# A minibinder against a DUF6514 family protein

The binder covers a mostly helical surface on its target, a DUF6514 family protein from Oscillospiraceae. Nonpolar side chains lie there among aspartates and arginines, offering both packing and charge pairing.

Target sequence: MRKWLVGEARCRASQARYYLLEEGPEEDGPSYGVQIELEGEEAAVRDLSPSRERVEDLAEALVRGAVTPVSLRDIVDDWLLG

Starting binder, 90 residues: MDEILEKIFKFLRDGDEEKAEELFLELFREKKKELVKFYGIVISEEDAEDIAIEAFERAWRYFKDNGYEDEEDVYSLYFVIVERLFIKLQ

Computed backbone of the complex, before any changes:
Amino acid sequence: MRKWLVGEARCRASQARYYLLEEGPEEDGPSYGVQIELEGEEAAVRDLSPSRERVEDLAEALVRGAVTPVSLRDIVDDWLLG
Amino acid sequence: MDEILEKIFKFLRDGDEEKAEELFLELFREKKKELVKFYGIVISEEDAEDIAIEAFERAWRYFKDNGYEDEEDVYSLYFVIVERLFIKLQ
């Protein structure tokens, strides 16, 4: 698994970090996910899509919204519904 | 800070979902006005209002399922949903 910092946002009195996660390579190619780190908390959702671009767009939206680890699952669920 | 969220949960536990939803809606009163003005410049105030209403309904559903304890987490959720709905409209 590889991980790249996509961006940072100020959250409360601290800094949240947002990552793109890559699983693979697998027979069908890599799969991408997202991760948030904030003040020792973290949340991640793996294997969201084989499309780097789609998952990177999601990660950038997380940065713009200063999304917290607590909210990540709901936002991903909303994102999956389209 | 979290006092309003506790009050909303109390109404939910007591079975008064209408009052709980009314209080939850009040959390977004000023933010809704700001978002409608902001996006209404680019689209229309009517479309911006529709987006704000849909985002509220989604946030309410997620809130009931997960029980957020911090207003800032709820606001982040709302703002991201609004932005996503705006992008889809384009």

The structures and changes in binding described here are computed, not measured. Each variant is built from the best design so far, the incumbent, and compared with it. Target residues are always labelled as such; all others belong to the binder.

## Helix 3 and the following loop

The first variant has glutamine in place of Tyr62, a helix 3 residue that rests against target Asp74 and Asp78 and hydrogen-bonds to the latter. With this swap, the complex is predicted to form less readily. The glutamine cannot be placed reliably, so loss of ring packing is only a possible explanation.

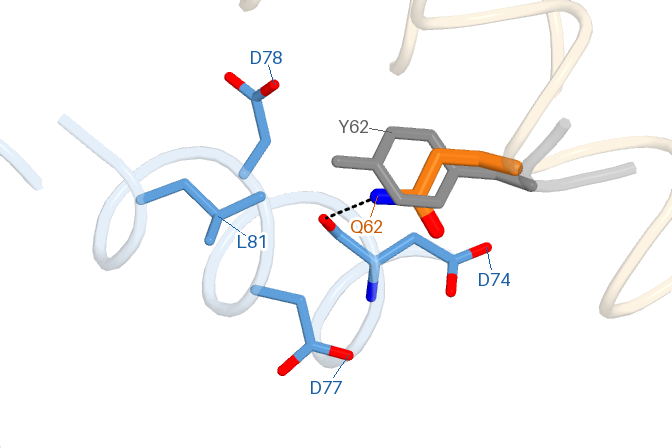
Glutamine (orange) in place of Tyr62 (gray), with target Asp74, Asp77, Asp78 and Leu81 in blue. The close-ups each come from a single predicted structure, whose polar contacts are dashed; the text follows the consensus of the predictions, so the two can differ.

Next comes glutamine in place of Tyr68, a loop residue that covers target Val70 and Ser71 and hydrogen-bonds to target Asp74. The swap leaves the modelled hold on the target looser. Glutamine keeps the hydrogen bond but not the packing, and Ser76 loses its bonds to the target backbone. The ring apparently supplies something a polar tip cannot.

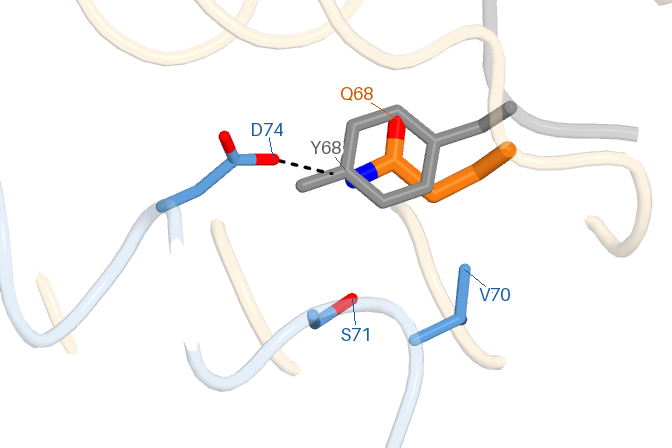
Glutamine in place of Tyr68, beside target Val70, Ser71 and Asp74.

Asparagine in place of Gly67 alters a loop position with no lasting target contact. This swap is predicted to improve binding, and the variant becomes the incumbent. Asn67 only grazes target Val70, while Asn66 gains a hydrogen bond to that residue's backbone and Asp73 loses its backbone bond to target Ser71. Being less flexible than glycine, asparagine may steady the loop.

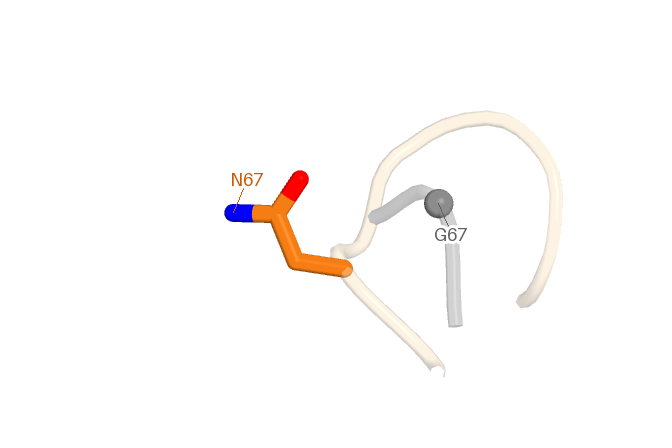
Asparagine in place of Gly67, with no target residue close enough to draw.

## The face of helix 4

One variant combines isoleucine in place of Lys32 with histidine in place of Arg84. Lys32 lies off the interface, whereas Arg84 leans on target Trp79 and engages target Asp78 through a salt bridge and a bond to its backbone. For this binder, the pair is predicted to hinder binding greatly. Histidine hydrogen-bonds to target Asp78 and touches target Trp79 and Gly82, but the salt bridge is gone. A shorter, mostly neutral side chain plausibly suits this acidic site poorly, although neither swap is tested alone.

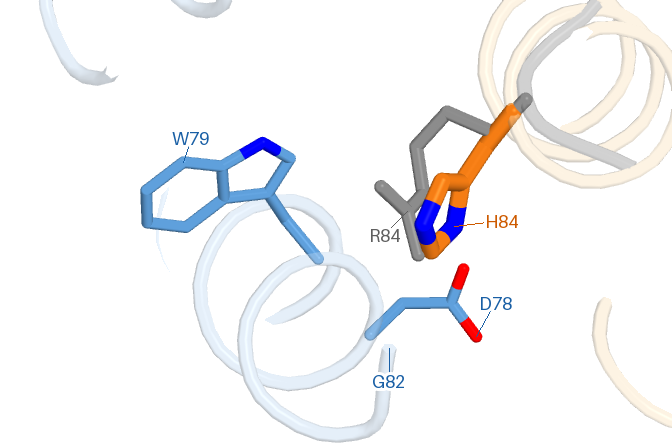
Histidine in place of Arg84, near target Asp78, Trp79 and Gly82.

Another pair puts tyrosine in place of Asn67, which grazes target Val70, and leucine in place of Val80, which sits against target Ile75. When introduced together, they severely impair computed binding. Neither side chain has a dependable modelled position. Crowding by the larger residues is conceivable, but no contacts establish a cause.

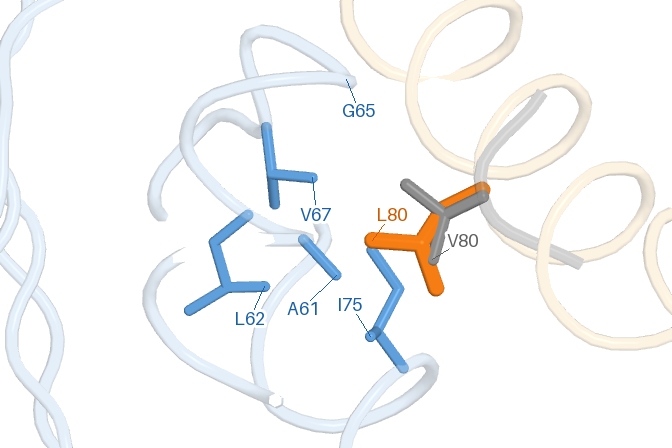
Leucine in place of Val80, among target Ala61, Leu62, Gly65, Val67 and Ile75.

Tryptophan in place of Glu83 changes a residue that lies along target Arg64 and forms a salt bridge with it. This variant's predicted affinity falls sharply. The indole meets target Ala61 and Arg64, but that packing seems a poor substitute for an opposite charge beside the arginine.

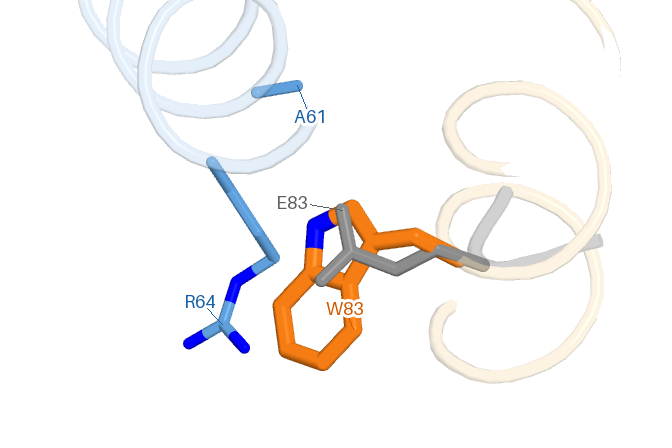
Tryptophan in place of Glu83, beside target Ala61 and Arg64.

The next variant has glycine in place of both Ala55 and Ser76. Ala55 makes no steady contact, while Ser76 in the incumbent brushes target residues Gly65 through Thr68, Ser71 and Ile75. With both swaps, the complex is expected to form far more readily, and both are carried forward. Gly55 stays off the interface and Gly76 touches it lightly, but new packing appears nearby: Glu72 on target Arg12, Phe79 on target Arg64, and Val80 on target Ala61. Removing the serine side chain may let helix 4 settle closer, though the two glycines' contributions cannot be separated.

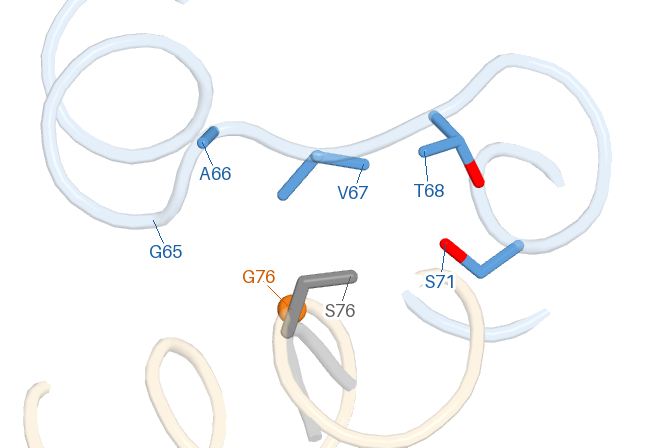
Glycine in place of Ser76, facing target Gly65, Ala66, Val67, Thr68 and Ser71.

## The charged flanks

Glutamine in place of Tyr62 is now tried in this incumbent, where the tyrosine still lies on target Asp74 and Asp78 and bonds to the latter. The swap again leaves the predicted hold looser. Glutamine reaches target Asp74 but loses target Asp78, and Arg84 gives up its bond to that residue's backbone. Tyrosine appears better shaped to span both aspartates.

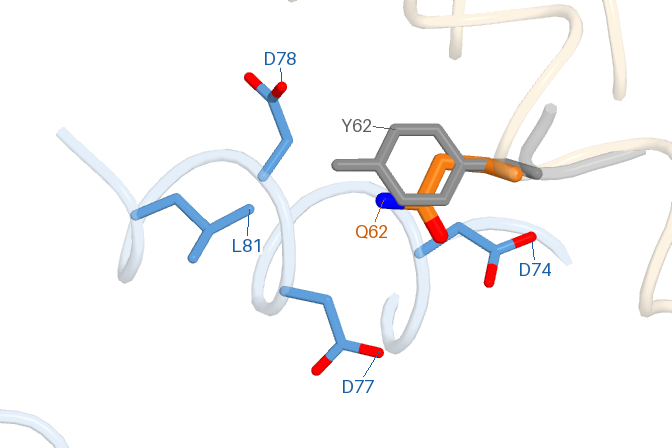
Glutamine in place of Tyr62, opposite target Asp74, Asp77, Asp78 and Leu81.

Lysine in place of Arg58 changes a helix 3 residue that forms a salt bridge with target Asp78. It is expected to make little difference to binding, and the incumbent stays. Lysine keeps the bridge, and the contacts lost along helix 4 carry no evident cost. Arginine itself seems unnecessary here.

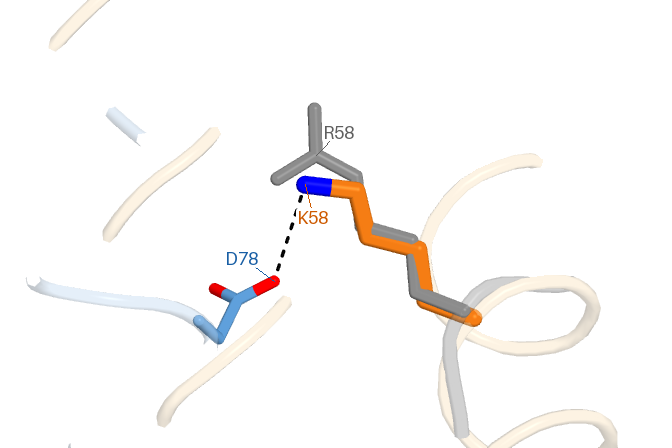
Lysine in place of Arg58, beside target Asp78.

Glutamate in place of Asp70 comes with aspartate in place of Glu72. Both original residues form salt bridges with target Arg12, and Glu72 also rests against it. For this binder, the exchange is roughly neutral for predicted binding and is not kept. Glu70 lies against the arginine and Asp72 scarcely reaches it, so both bridges disappear. They may be dispensable because Asp73 still pairs with the same arginine.

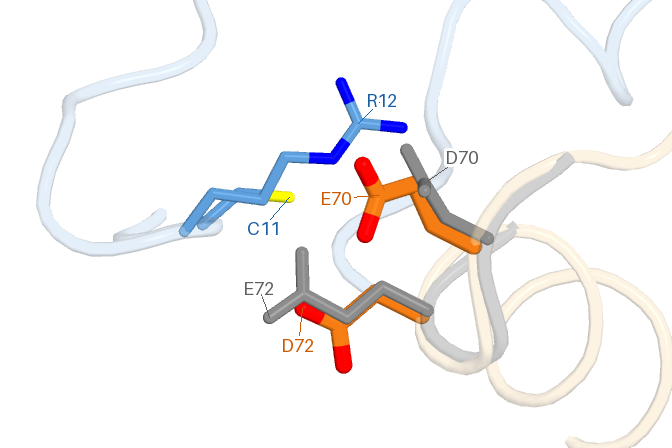
Glutamate in place of Asp70 and aspartate in place of Glu72, near target Cys11 and Arg12.

## The middle and ends of helix 4

Isoleucine in place of Val80 adds one carbon to a side chain nestled against target Ala61 and Ile75. When introduced into this binder, it impairs modelled binding. Isoleucine keeps both partners and also reaches target Val67, so lost contacts do not explain the result. The space may simply fit valine better, a reading consistent with the earlier leucine variant.

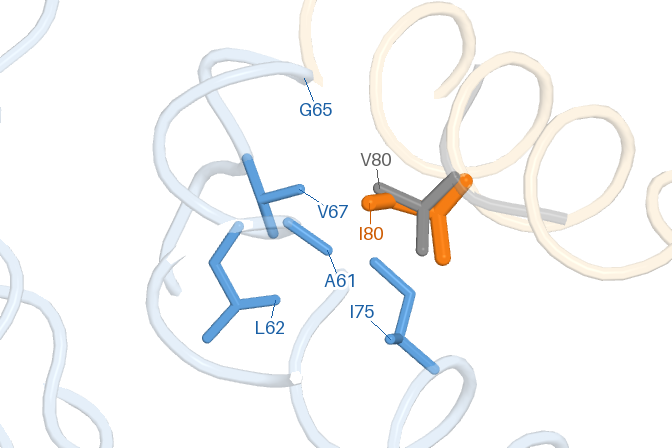
Isoleucine in place of Val80, among target Ala61, Leu62, Gly65, Val67 and Ile75.

Glycine in place of Asp73 is paired with histidine in place of Arg84. Asp73 forms a salt bridge with target Arg12, hydrogen-bonds to target Thr68 and touches target Val70; Arg84 holds target Asp78 and Trp79. The variant's computed affinity drops steeply. Gly73 offers only a backbone bond to target Ser71, and His84 rests on target Trp79 and Gly82 without engaging the aspartate. Phe79 also loses its packing. Removing charge pairs at both ends may unseat the helix, but each swap's share is unknown.

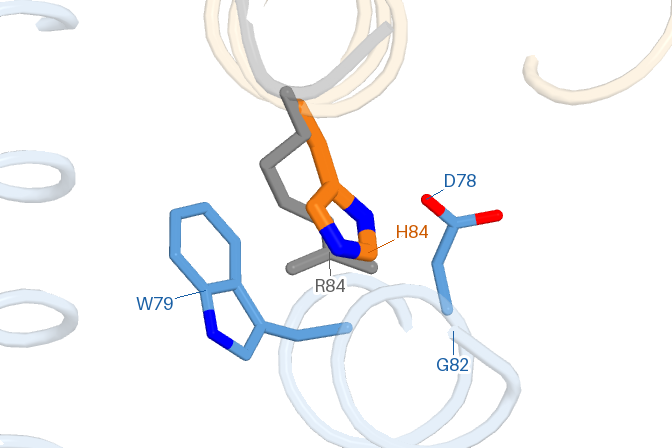
Histidine in place of Arg84, with target Asp78, Trp79 and Gly82.

Another variant carries proline in place of Asp70, a charge partner of target Arg12, and lysine in place of Arg84, the partner of target Asp78 and Trp79. With these swaps, the complex is predicted to form less readily. Proline touches target Arg12 without a salt bridge, while lysine keeps the bonds to target Asp78 but loses target Trp79. Arginine's broad, flat tip may matter at position 84, although proline could equally be straining the loop.

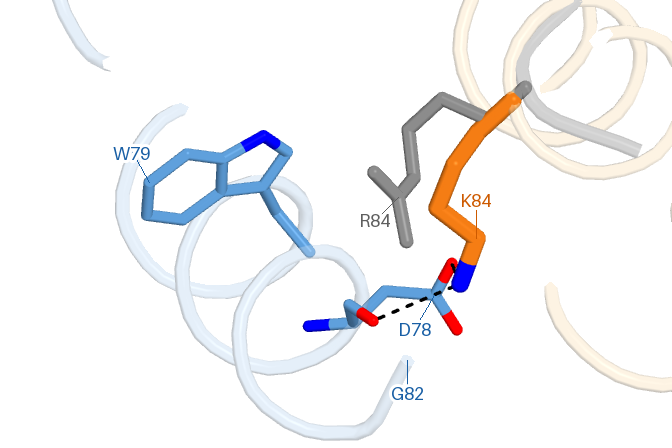
Lysine in place of Arg84, near target Asp78, Trp79 and Gly82.

## The rim and the helices behind it

Isoleucine in place of Arg58 puts a nonpolar residue where a salt bridge runs to target Asp78. The swap leaves the modelled hold about as it was, and the incumbent stands. Isoleucine hardly reaches the aspartate, but Leu77 and Ile81 gain packing on target Asp74 and Asp78, respectively. Either this bridge contributes little or the new packing compensates.

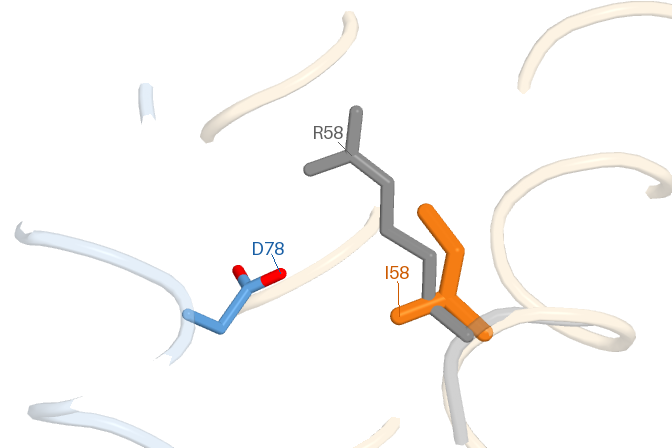
Isoleucine in place of Arg58, near target Asp78.

Valine in place of Ala59 enlarges a helix 3 residue with no regular target partner. It has no appreciable effect on predicted binding and is not retained. Valine also stays off the interface, which may explain the tolerance; contacts gained by Asp73, Leu77 and Ile81 bring no clear benefit.

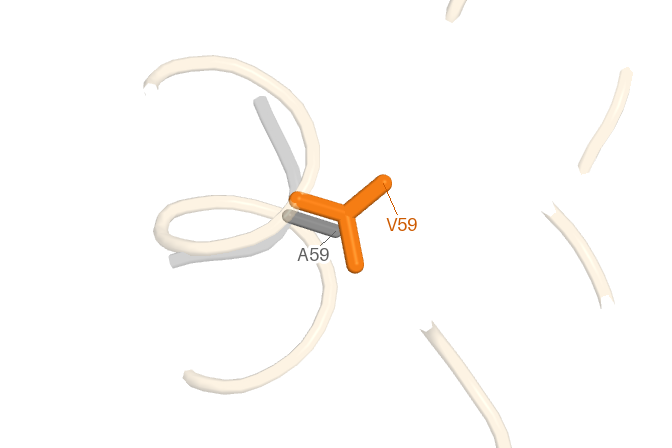
Valine in place of Ala59, with no target residue near enough to show.

Glutamine in place of Glu83 substitutes an amide for the carboxylate paired with target Arg64. For this binder, the swap is expected to hinder binding. Glutamine hydrogen-bonds to the arginine and touches target Ala61, but cannot form a salt bridge. Since its shape is nearly that of glutamate, it points to charge more cleanly than tryptophan does.

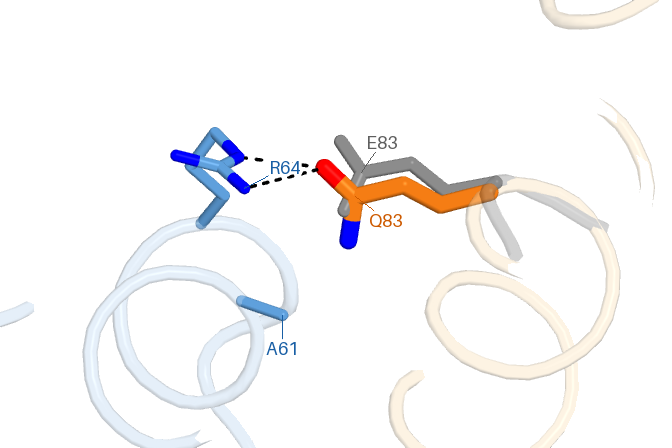
Glutamine in place of Glu83, beside target Ala61 and Arg64.

Arginine in place of Tyr62 exchanges the ring that spans target Asp74 and Asp78 for a positive side chain. When introduced, it impairs predicted binding. Arginine lies against target Asp74 and Asp77 without forming a salt bridge, and the hydrogen bond to target Asp78 is lost. As with glutamine, a flexible side chain seems unable to reproduce tyrosine's fit, even with a complementary charge.

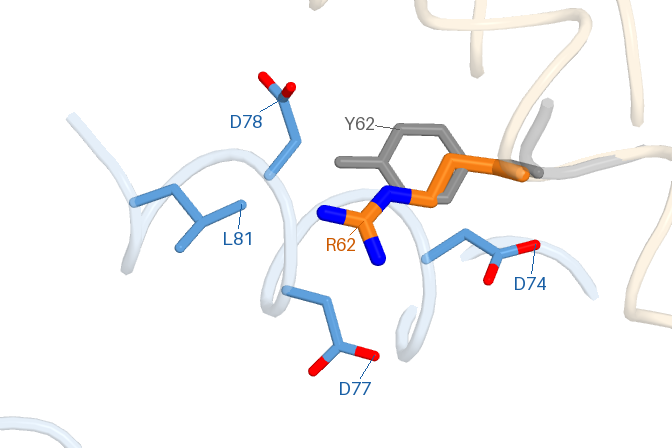
Arginine in place of Tyr62, opposite target Asp74, Asp77, Asp78 and Leu81.

Leucine in place of Phe28 alters a helix 2 residue that has no persistent contact with the target. The variant's predicted affinity increases, and it becomes the incumbent. Leucine makes no steady contact either, so the interface offers no explanation; a change in the binder's internal packing is one possibility.

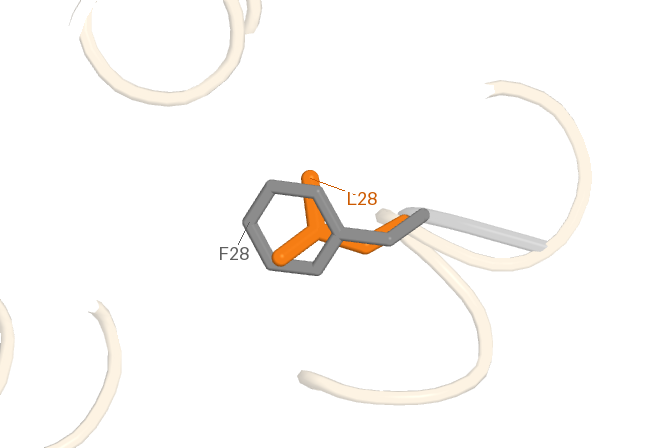
Leucine in place of Phe28, with no target residue within drawing range.

## The interface as a whole

The best design overall carries leucine in place of Phe28, asparagine in place of Gly67, and glycine in place of both Ala55 and Ser76. It is predicted to bind far better than the starting binder, and its interface is modelled with confidence.

Final sequence: MDEILEKIFKFLRDGDEEKAEELFLELLREKKKELVKFYGIVISEEDAEDIAIEGFERAWRYFKDNNYEDEEDVYGLYFVIVERLFIKLQ

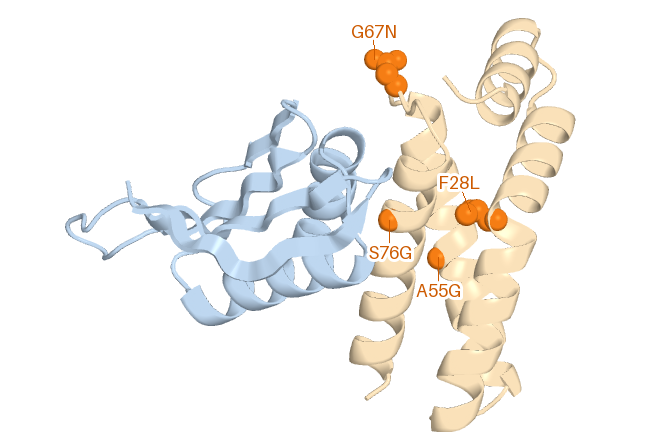
The whole final complex, with the target pale blue, the binder pale orange and the side chains that differ from the start as orange spheres.

The predictions favor a helix that lies close to this target, with small residues in its middle and charges toward its ends. Valine suits position 80, against target Ala61 and Ile75, and glycine suits position 76, at least alongside Gly55. Position 83 prefers a negative charge for target Arg64. Asp73, facing target Arg12, and Arg84, facing target Asp78 and Trp79, also appear worth keeping, though that evidence comes from paired swaps. Beside the helix, tyrosines are favored at positions 62 and 68, where they combine packing with hydrogen bonds, as are asparagine at 67 and, away from the interface, leucine at 28.

Positions 58 and 59 tolerate the swaps tried, and the acids at 70 and 72 can trade places. The predictions argue against enlarging Val80, neutralizing Glu83, or exchanging either interface tyrosine for a flexible polar side chain.